The target is a DUF469 family protein from Methylophilaceae: MEMSKSRSRRLRKKLHLDEFRELGFRLTLSWPRHPDEDTQDMLMEAWLDEVILPRRLAYAGWIDGGLIYRAYRGSADQADRQAVSAWWQQRDAGCLVVLSELVDIWHS

The starting binder is a nanobody, numbered sequentially along its chain: EVQLVESGGGLVQTGDSLRLSCAASGSTGNIILMAWFRQAPGKQRELVARVDFLGIAAYADFAKVRFTISRDTAKQTVYLQMSSLRPEDTAVYYCAVIFGLSAYWGQGTQVTVSS

Structure prediction before any mutation:
């Protein structure tokens, strides 16, 4: 039946739409007052070493935020978002922490 | 704010090599990621390879062995060296970059591999 073939083709097209997406997310850190440079270095180094690098993520940014994406091919996921949020909340560093939703980094 | 110009496409035979280039111009600052995508007729656009500002490259499975991505940070140019080309590599190849919060795309360059 032609109707059955038509539905199967639409389903395959729908399933293929997200096949090549690379998801990442953005971190925003809002500071009432920036930490001094030594504190910035220590916070960033600790966060990169404890969360970003072990999860095979990458970070393009600094003390005000940036883009988080997979260092190797693939997508960040909700567990990655949760780990980033938890690290910053646990530190109580004196900034407001905001994470974007997961987004396709190539289709802004 | 960022303009991309691809070059190096063309008609080649199976087994040939080809090098694509993409030069970025426009705004100041660092480009976070540079990438090559391709799209064959009737198919979805797919990632071929990408390289980030640290020089770390990632490849689609089909590209891992036969293709090499590299970037020249001084020229803000990304390259795709393609070897052992096959007819199934026939596609329009698009350069893309991530700069700031946005993705920017080139116009595409045609690669055609004849048997």
């Amino acid at each position: 039946m032609e109707m059955s073939k038509s539905r199967s083709r639409r389903l395959r097209k729908k399933l293929h739409l997200d096949e090549f997406r690379e998801l990442g997310f953005r971190l925003t850190l809002s500071w009432p007052r920036h930490p001094d440079e030594d504190t910035q270095d220590m916070l960033m180094e600790a966060w990169l070493d404890e969360v970003i690098l072990p999860r095979r993520l990458a970070y393009a940014g600094w003390i005000d935020g940036g883009l988080i994406y997979r260092a190797y091919r693939g997508s960040a996921d909700q567990a990655d978002r949760q780990a980033v949020s938890a690290w910053w909340q646990q530190r109580d560093a004196g900034c407001l922490v905001v994470l974007s939703e997961l987004v396709d980094i190539w289709h802004s | 704010e960022v303009q991309l110009v691809e070059s190096g496409g063309g008609l080649v035979q199976t087994g040939d090599s080809l090098r694509l280039s993409c030069a970025a111009s426009g705004s100041t600052g660092n480009i976070i990621l540079m990438a090559w995508f391709r799209q064959a007729p009737g198919k979805q656009r797919e990632l071929v390879a990408r390289v980030d500002f640290l020089g770390i490259a990632a490849y689609a499975d089909f590209a891992k062995v036969r293709f090499t991505i590299s970037r020249d940070t001084a020229k803000q140019t990304v390259y795709l060296q393609m070897s052992s080309l096959r007819p199934e590599d026939t596609a329009v190849y698009y350069c893309a970059v991530i700069f700031g919060l946005s993705a920017y795309w080139g116009q595409g360059t045609q690669v055609t591999v004849s048997s």

All structures and all effects of sequence changes described here are computed predictions, not measurements.

## Mutant 1: D52F

D52F ranks far worse than the starting design, which serves as the first template. In CDR2, D52 lies against the target's Y69 and hydrogen bonds to it. Phenylalanine is much bulkier and cannot make that bond. The mutant has no reliable predicted pose, and D52 is kept.

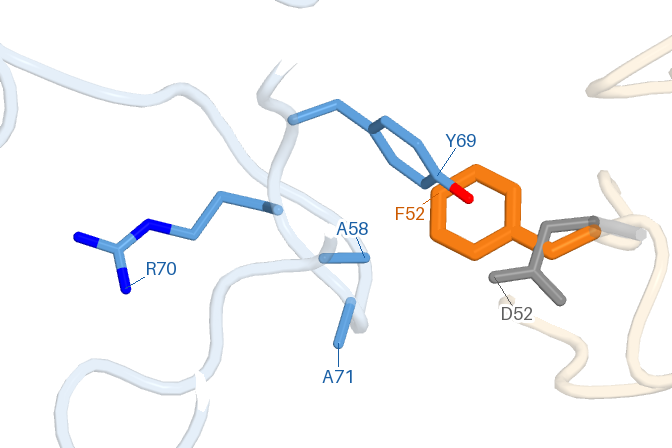
D52F laid onto the template's pose near target A58, Y69, R70 and A71, with the old side chain gray, the new one orange and target residues blue. Only one of the repeated predictions is pictured each time, with dashes for its possible hydrogen bonds; some don't hold up in repeat predictions, and the text doesn't count them.

## Mutant 2: D52N

D52N is also predicted to destabilize the complex severely. Asparagine has nearly the shape of aspartate and can still form hydrogen bonds, yet no dependable pose emerges. This suggests that the site beside target Y69 needs the carboxylate itself, and that a polar group of similar size is not enough.

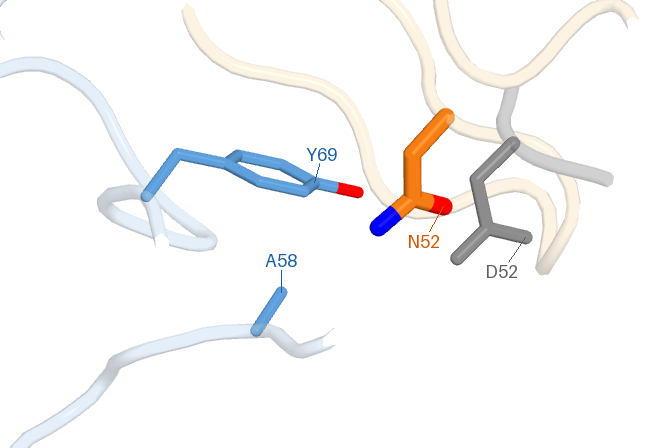
D52N with target A58 and Y69.

## Mutant 3: F53N

With F53N, the design falls far below the template. The ring of this CDR2 residue rests on target Y59 and A60. A small, polar amide would cover less of that patch and is costly to bury, which may be why the mutant cannot be placed with confidence.

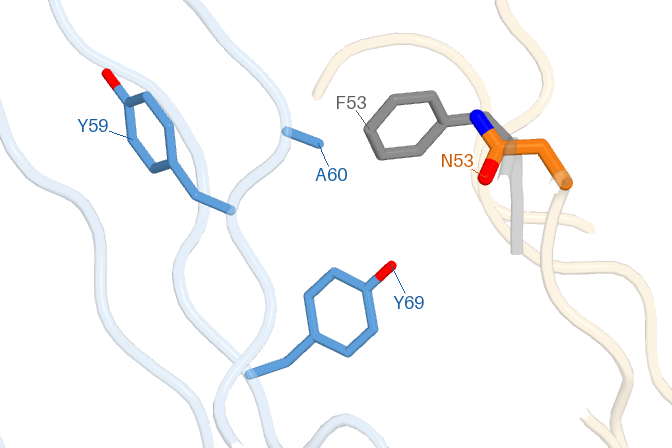
F53N with target Y59, A60 and Y69.

## Mutant 4: R50S

R50S ranks much worse. From CDR2, R50 forms a salt bridge with target E22, hydrogen bonds to the backbone of target R70 and Y72, and touches W106. Serine has neither the reach nor the charge to take over these roles, and the predicted pose becomes uncertain.

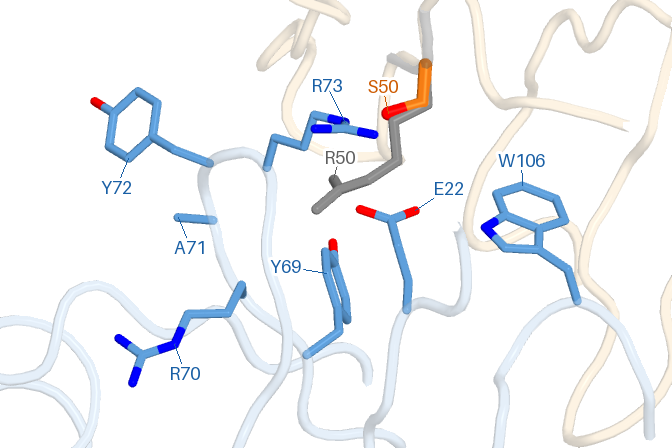
R50S laid onto the template's pose, with target E22, Y69, R70, A71, Y72, R73 and W106.

## Mutant 5: A35H+F53L

A35H+F53L is predicted to be strongly destabilizing and yields no trustworthy pose. In the template, A35 of CDR1 sits against target W106, where histidine may be too large. Leucine at 53 stays hydrophobic but removes the ring that covers target Y59 and A60. Either change could be responsible, and neither is kept.

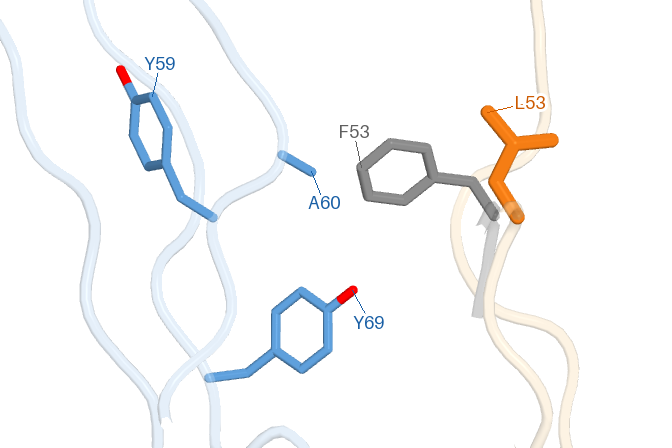
F53L laid onto the template's pose, with target Y59, A60 and Y69.

## Mutant 6: L101Y

L101Y ranks better and becomes the template. In CDR3, L101 touches only target R26, to which its backbone also hydrogen bonds. Tyrosine gives up that bond but keeps the packing, extends to target G66 and L67, and hydrogen bonds to the G66 backbone. Glycine leaves the main chain exposed, so a flat ring with a polar tip plausibly suits this surface.

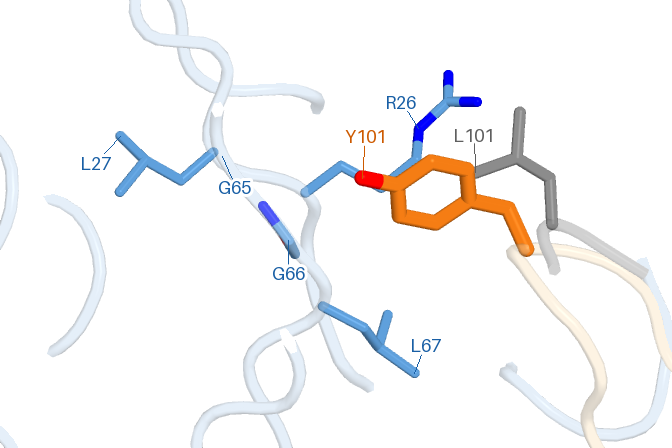
L101Y with target R26, L27, G65, G66 and L67.

## Mutant 7: N30I+L33I

N30I+L33I is predicted to stabilize the complex, and both CDR1 substitutions are carried forward. Position 30 has no lasting contact with the target before or after, while I33 meets target Y69 and W106 just as leucine does. Elsewhere, binder E46 loses contact with target F20, and binder R50 with target W106. The contacts do not explain the gain, and neither substitution can be credited alone.

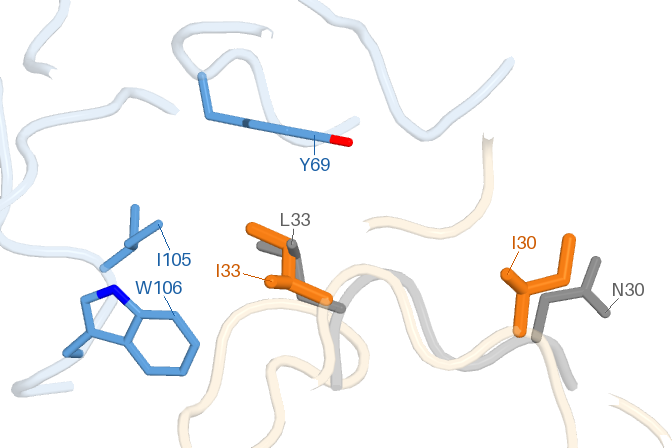
N30I+L33I with target Y69, I105 and W106.

## Mutant 8: A58I+F99Y+S102R

A58I+F99Y+S102R improves the ranking and becomes the new template. In CDR2, the binder's A58 touches target R73, whereas the larger isoleucine lies against the ring of target Y72. In CDR3, position 99 makes no persistent contact as either residue, and position 102 loses a faint one with target S108.

The surrounding contacts rearrange. Binder D61 gains a salt bridge with target R73, binder Q44 reaches target D18, and binder L47 moves from target R73 to F20. Binder R50 loses its packing against target E22 and its bond to the Y72 backbone. The new contacts may outweigh these losses, but the benefit can only be assigned to the three substitutions together.

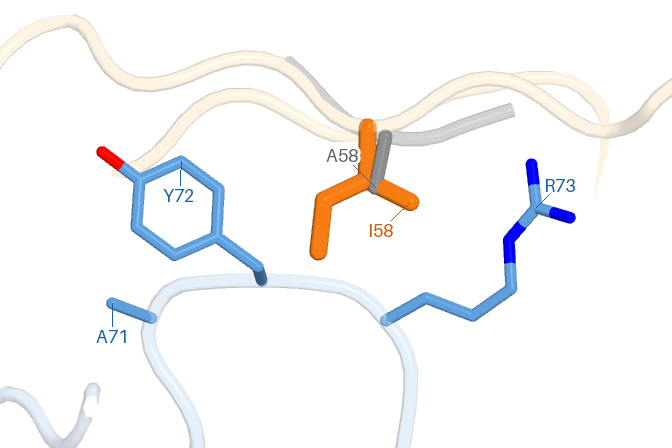
A58I with target A71, Y72 and R73.

## Mutant 9: I32G

I32G ranks far below the template. In CDR1, I32 spans target A60, L67 and Y69, while glycine offers only a backbone hydrogen bond to Y69. The nanobody shifts: its F37 and L47 leave target F20, and its Q44 leaves D18. New contacts, including a salt bridge from binder E46 to target K14, apparently cannot compensate. The isoleucine side chain seems to anchor the pose, and it stays.

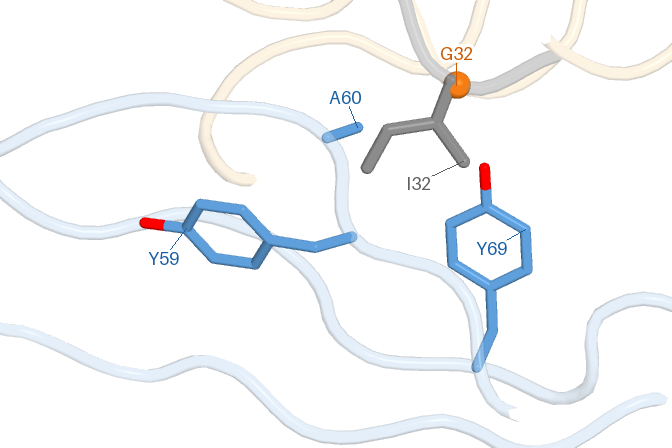
I32G with the template laid onto the mutant's pose, showing target Y59, A60 and Y69.

## Mutant 10: I33Q+D52N+I98P

A large predicted destabilization follows I33Q+D52N+I98P, and no clear pose remains. Glutamine puts a polar group where I33 meets target Y69 and W106. Proline constrains the CDR3 backbone and replaces the side chain that meets target I105 and W106. Since D52N is very damaging by itself in mutant 2, this result says little about the other two substitutions.

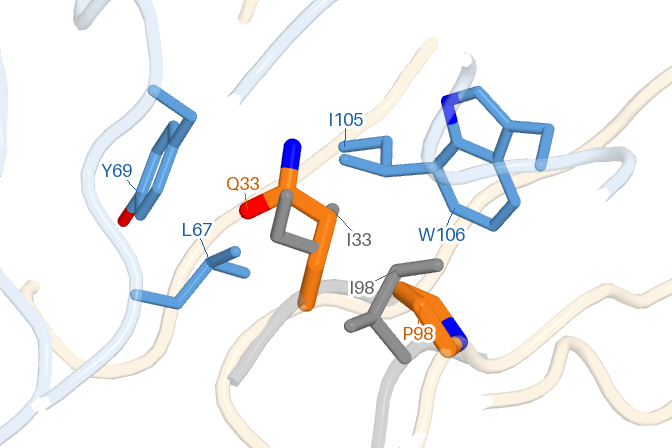
I33Q and I98P laid onto the template's pose, with target L67, Y69, I105 and W106.

## Mutant 11: Y101H

Y101H ranks worse. Histidine still lies against target R26 and hydrogen bonds to it, and the backbone of binder G100 adds another bond to R26. However, the smaller ring no longer reaches target G66 or L67. Covering that surface appears to matter more than extra bonds to the arginine, so tyrosine is retained.

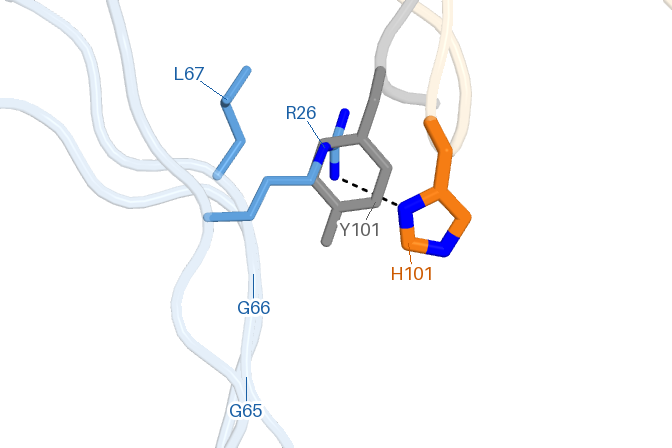
Y101H with target R26, G65, G66 and L67.

## Mutant 12: D52N+Y101W

The pair D52N+Y101W ranks far worse than the template. W101 covers target R26, G65 and G66 and bonds to R26 through its backbone, but misses L67. Binder Q44 also loses target D18. N52 keeps both the packing and the hydrogen bond with target Y69, so the contacts hardly explain so large a drop. Mutant 2 makes D52N the likelier cause: a hydrogen bond can persist in a model without being equally favorable.

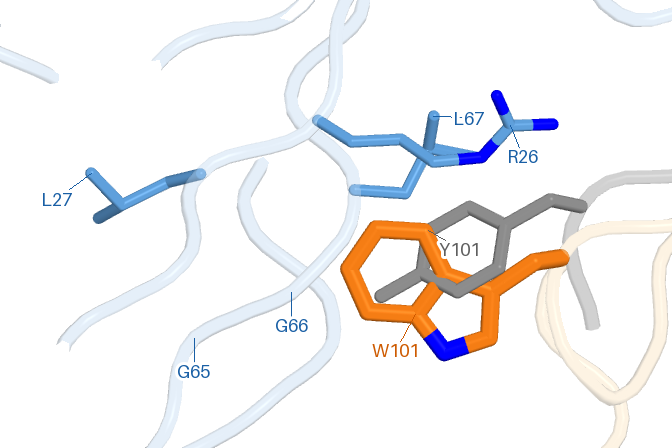
Y101W in mutant 12, with target R26, L27, G65, G66 and L67.

## Mutant 13: Y59I+Y101W

Y59I+Y101W leaves the ranking essentially unchanged, and the template stays. The binder's position 59, in CDR2, bonds to target R73 through its backbone, which isoleucine does as well as tyrosine. W101 touches target R26 and G66, trading the L67 contact for a backbone bond to R26. Unless the two effects cancel, tryptophan is tolerated here, which further implicates D52N in mutant 12.

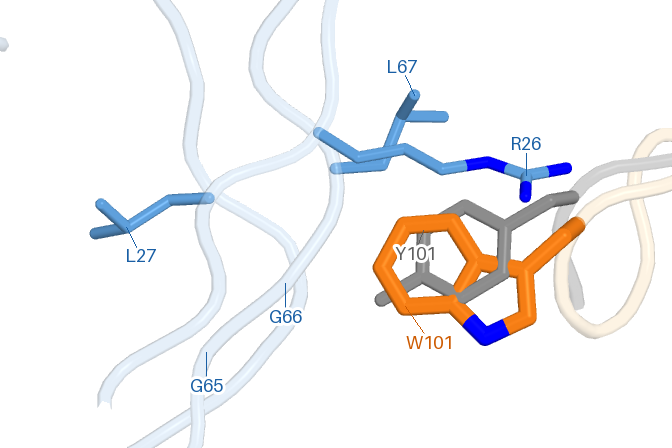
Y101W in mutant 13, with target R26, L27, G65, G66 and L67.

## Mutant 14: I33T+Y101V

I33T+Y101V is predicted to destabilize the complex greatly, leaving its pose unresolved. Threonine is smaller and more polar than the isoleucine that meets target Y69 and W106. Valine is probably too short to span target R26, G66 and L67 as tyrosine does. Both changes reduce nonpolar surface, but their effects cannot be separated.

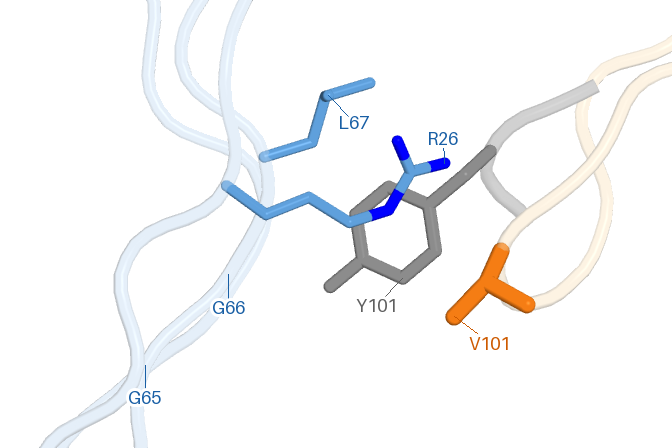
Y101V laid out with target R26, G65, G66 and L67.

## Mutant 15: F53L

On its own, F53L ranks much worse. Leucine keeps the contact with target A60 but loses target Y59. Farther away, binder Q44 parts from target D18, and the salt bridge between binder D61 and target R73 disappears. Together with F53N, this suggests that the site needs the breadth of an aromatic ring as well as hydrophobicity.

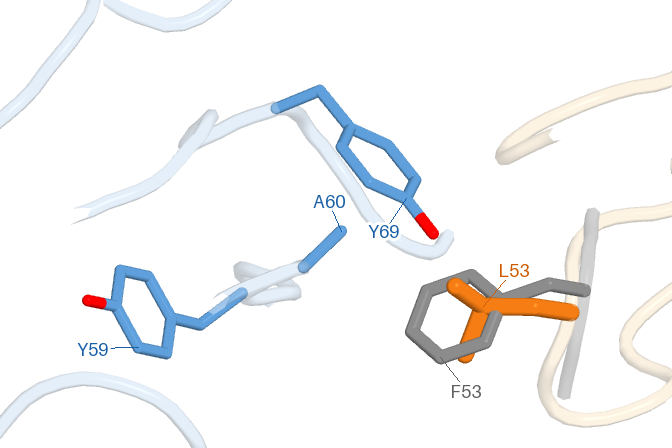
F53L with target Y59, A60 and Y69.

## Mutant 16: I32L

I32L brings a steep fall in rank, although it only moves a methyl branch. Leucine still touches target A60 and L67 but loses Y69. Glycine also gives up the packing against Y69, so the particular shape of isoleucine probably matters because it meets all three residues at once.

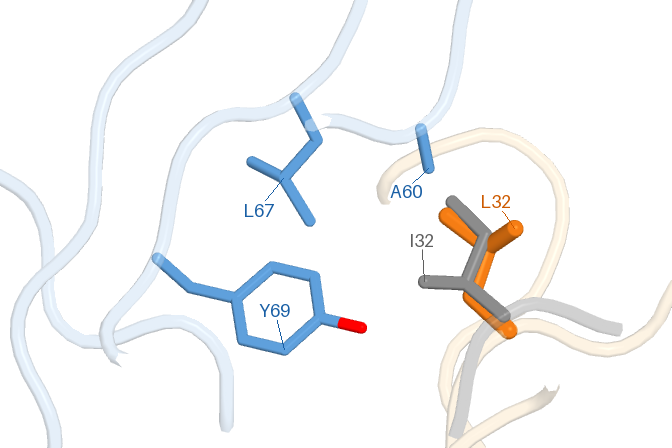
I32L with target A60, L67 and Y69.

## The resulting design

The best design overall is mutant 8, which carries N30I+L33I+A58I+F99Y+L101Y+S102R. It ranks far better than the starting nanobody, and its interface is predicted with confidence.

Its sequence is: EVQLVESGGGLVQTGDSLRLSCAASGSTGIIIIMAWFRQAPGKQRELVARVDFLGIAIYADFAKVRFTISRDTAKQTVYLQMSSLRPEDTAVYYCAVIYGYRAYWGQGTQVTVSS

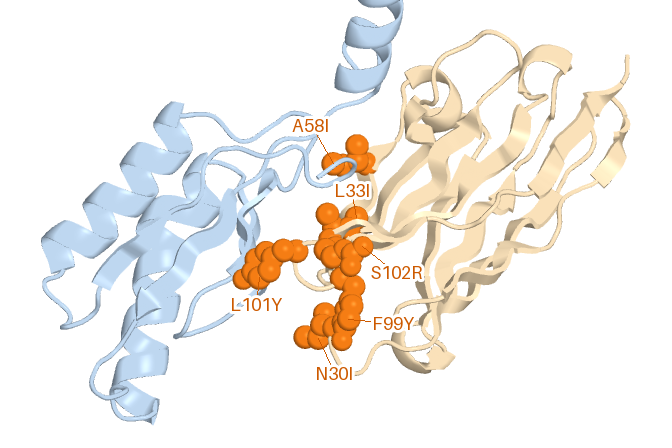
The whole final complex, with the target pale blue, the binder pale orange and the side chains that differ from the start as orange spheres.

## What this target wants

The predictions favor a close fit around target Y69 and its neighbors Y59, A60 and L67. On the binder, this means isoleucine at 32, aspartate at 52 and phenylalanine at 53, along with arginine at 50 to pair with target E22 and bond to the R70 backbone. Target W106 is surrounded by binder I33, A35, F37, A96, I98, A103 and W105. That largely nonpolar lining seems worth preserving, although none of its positions is tested alone.

At binder position 101, the predictions favor a large aromatic residue that reaches from target R26 to G66. Tyrosine is the best supported, and tryptophan appears acceptable. The edge of the favored interface includes binder I58 against target Y72 and a salt bridge from binder D61 to target R73, though their individual contributions are unknown.

The changes to avoid are shrinking the side chain at binder position 32, 50 or 53, removing the charge at 52, and replacing Y101 with histidine. Even substitutions that look conservative, such as I32L, D52N and F53L, are predicted to weaken binding sharply.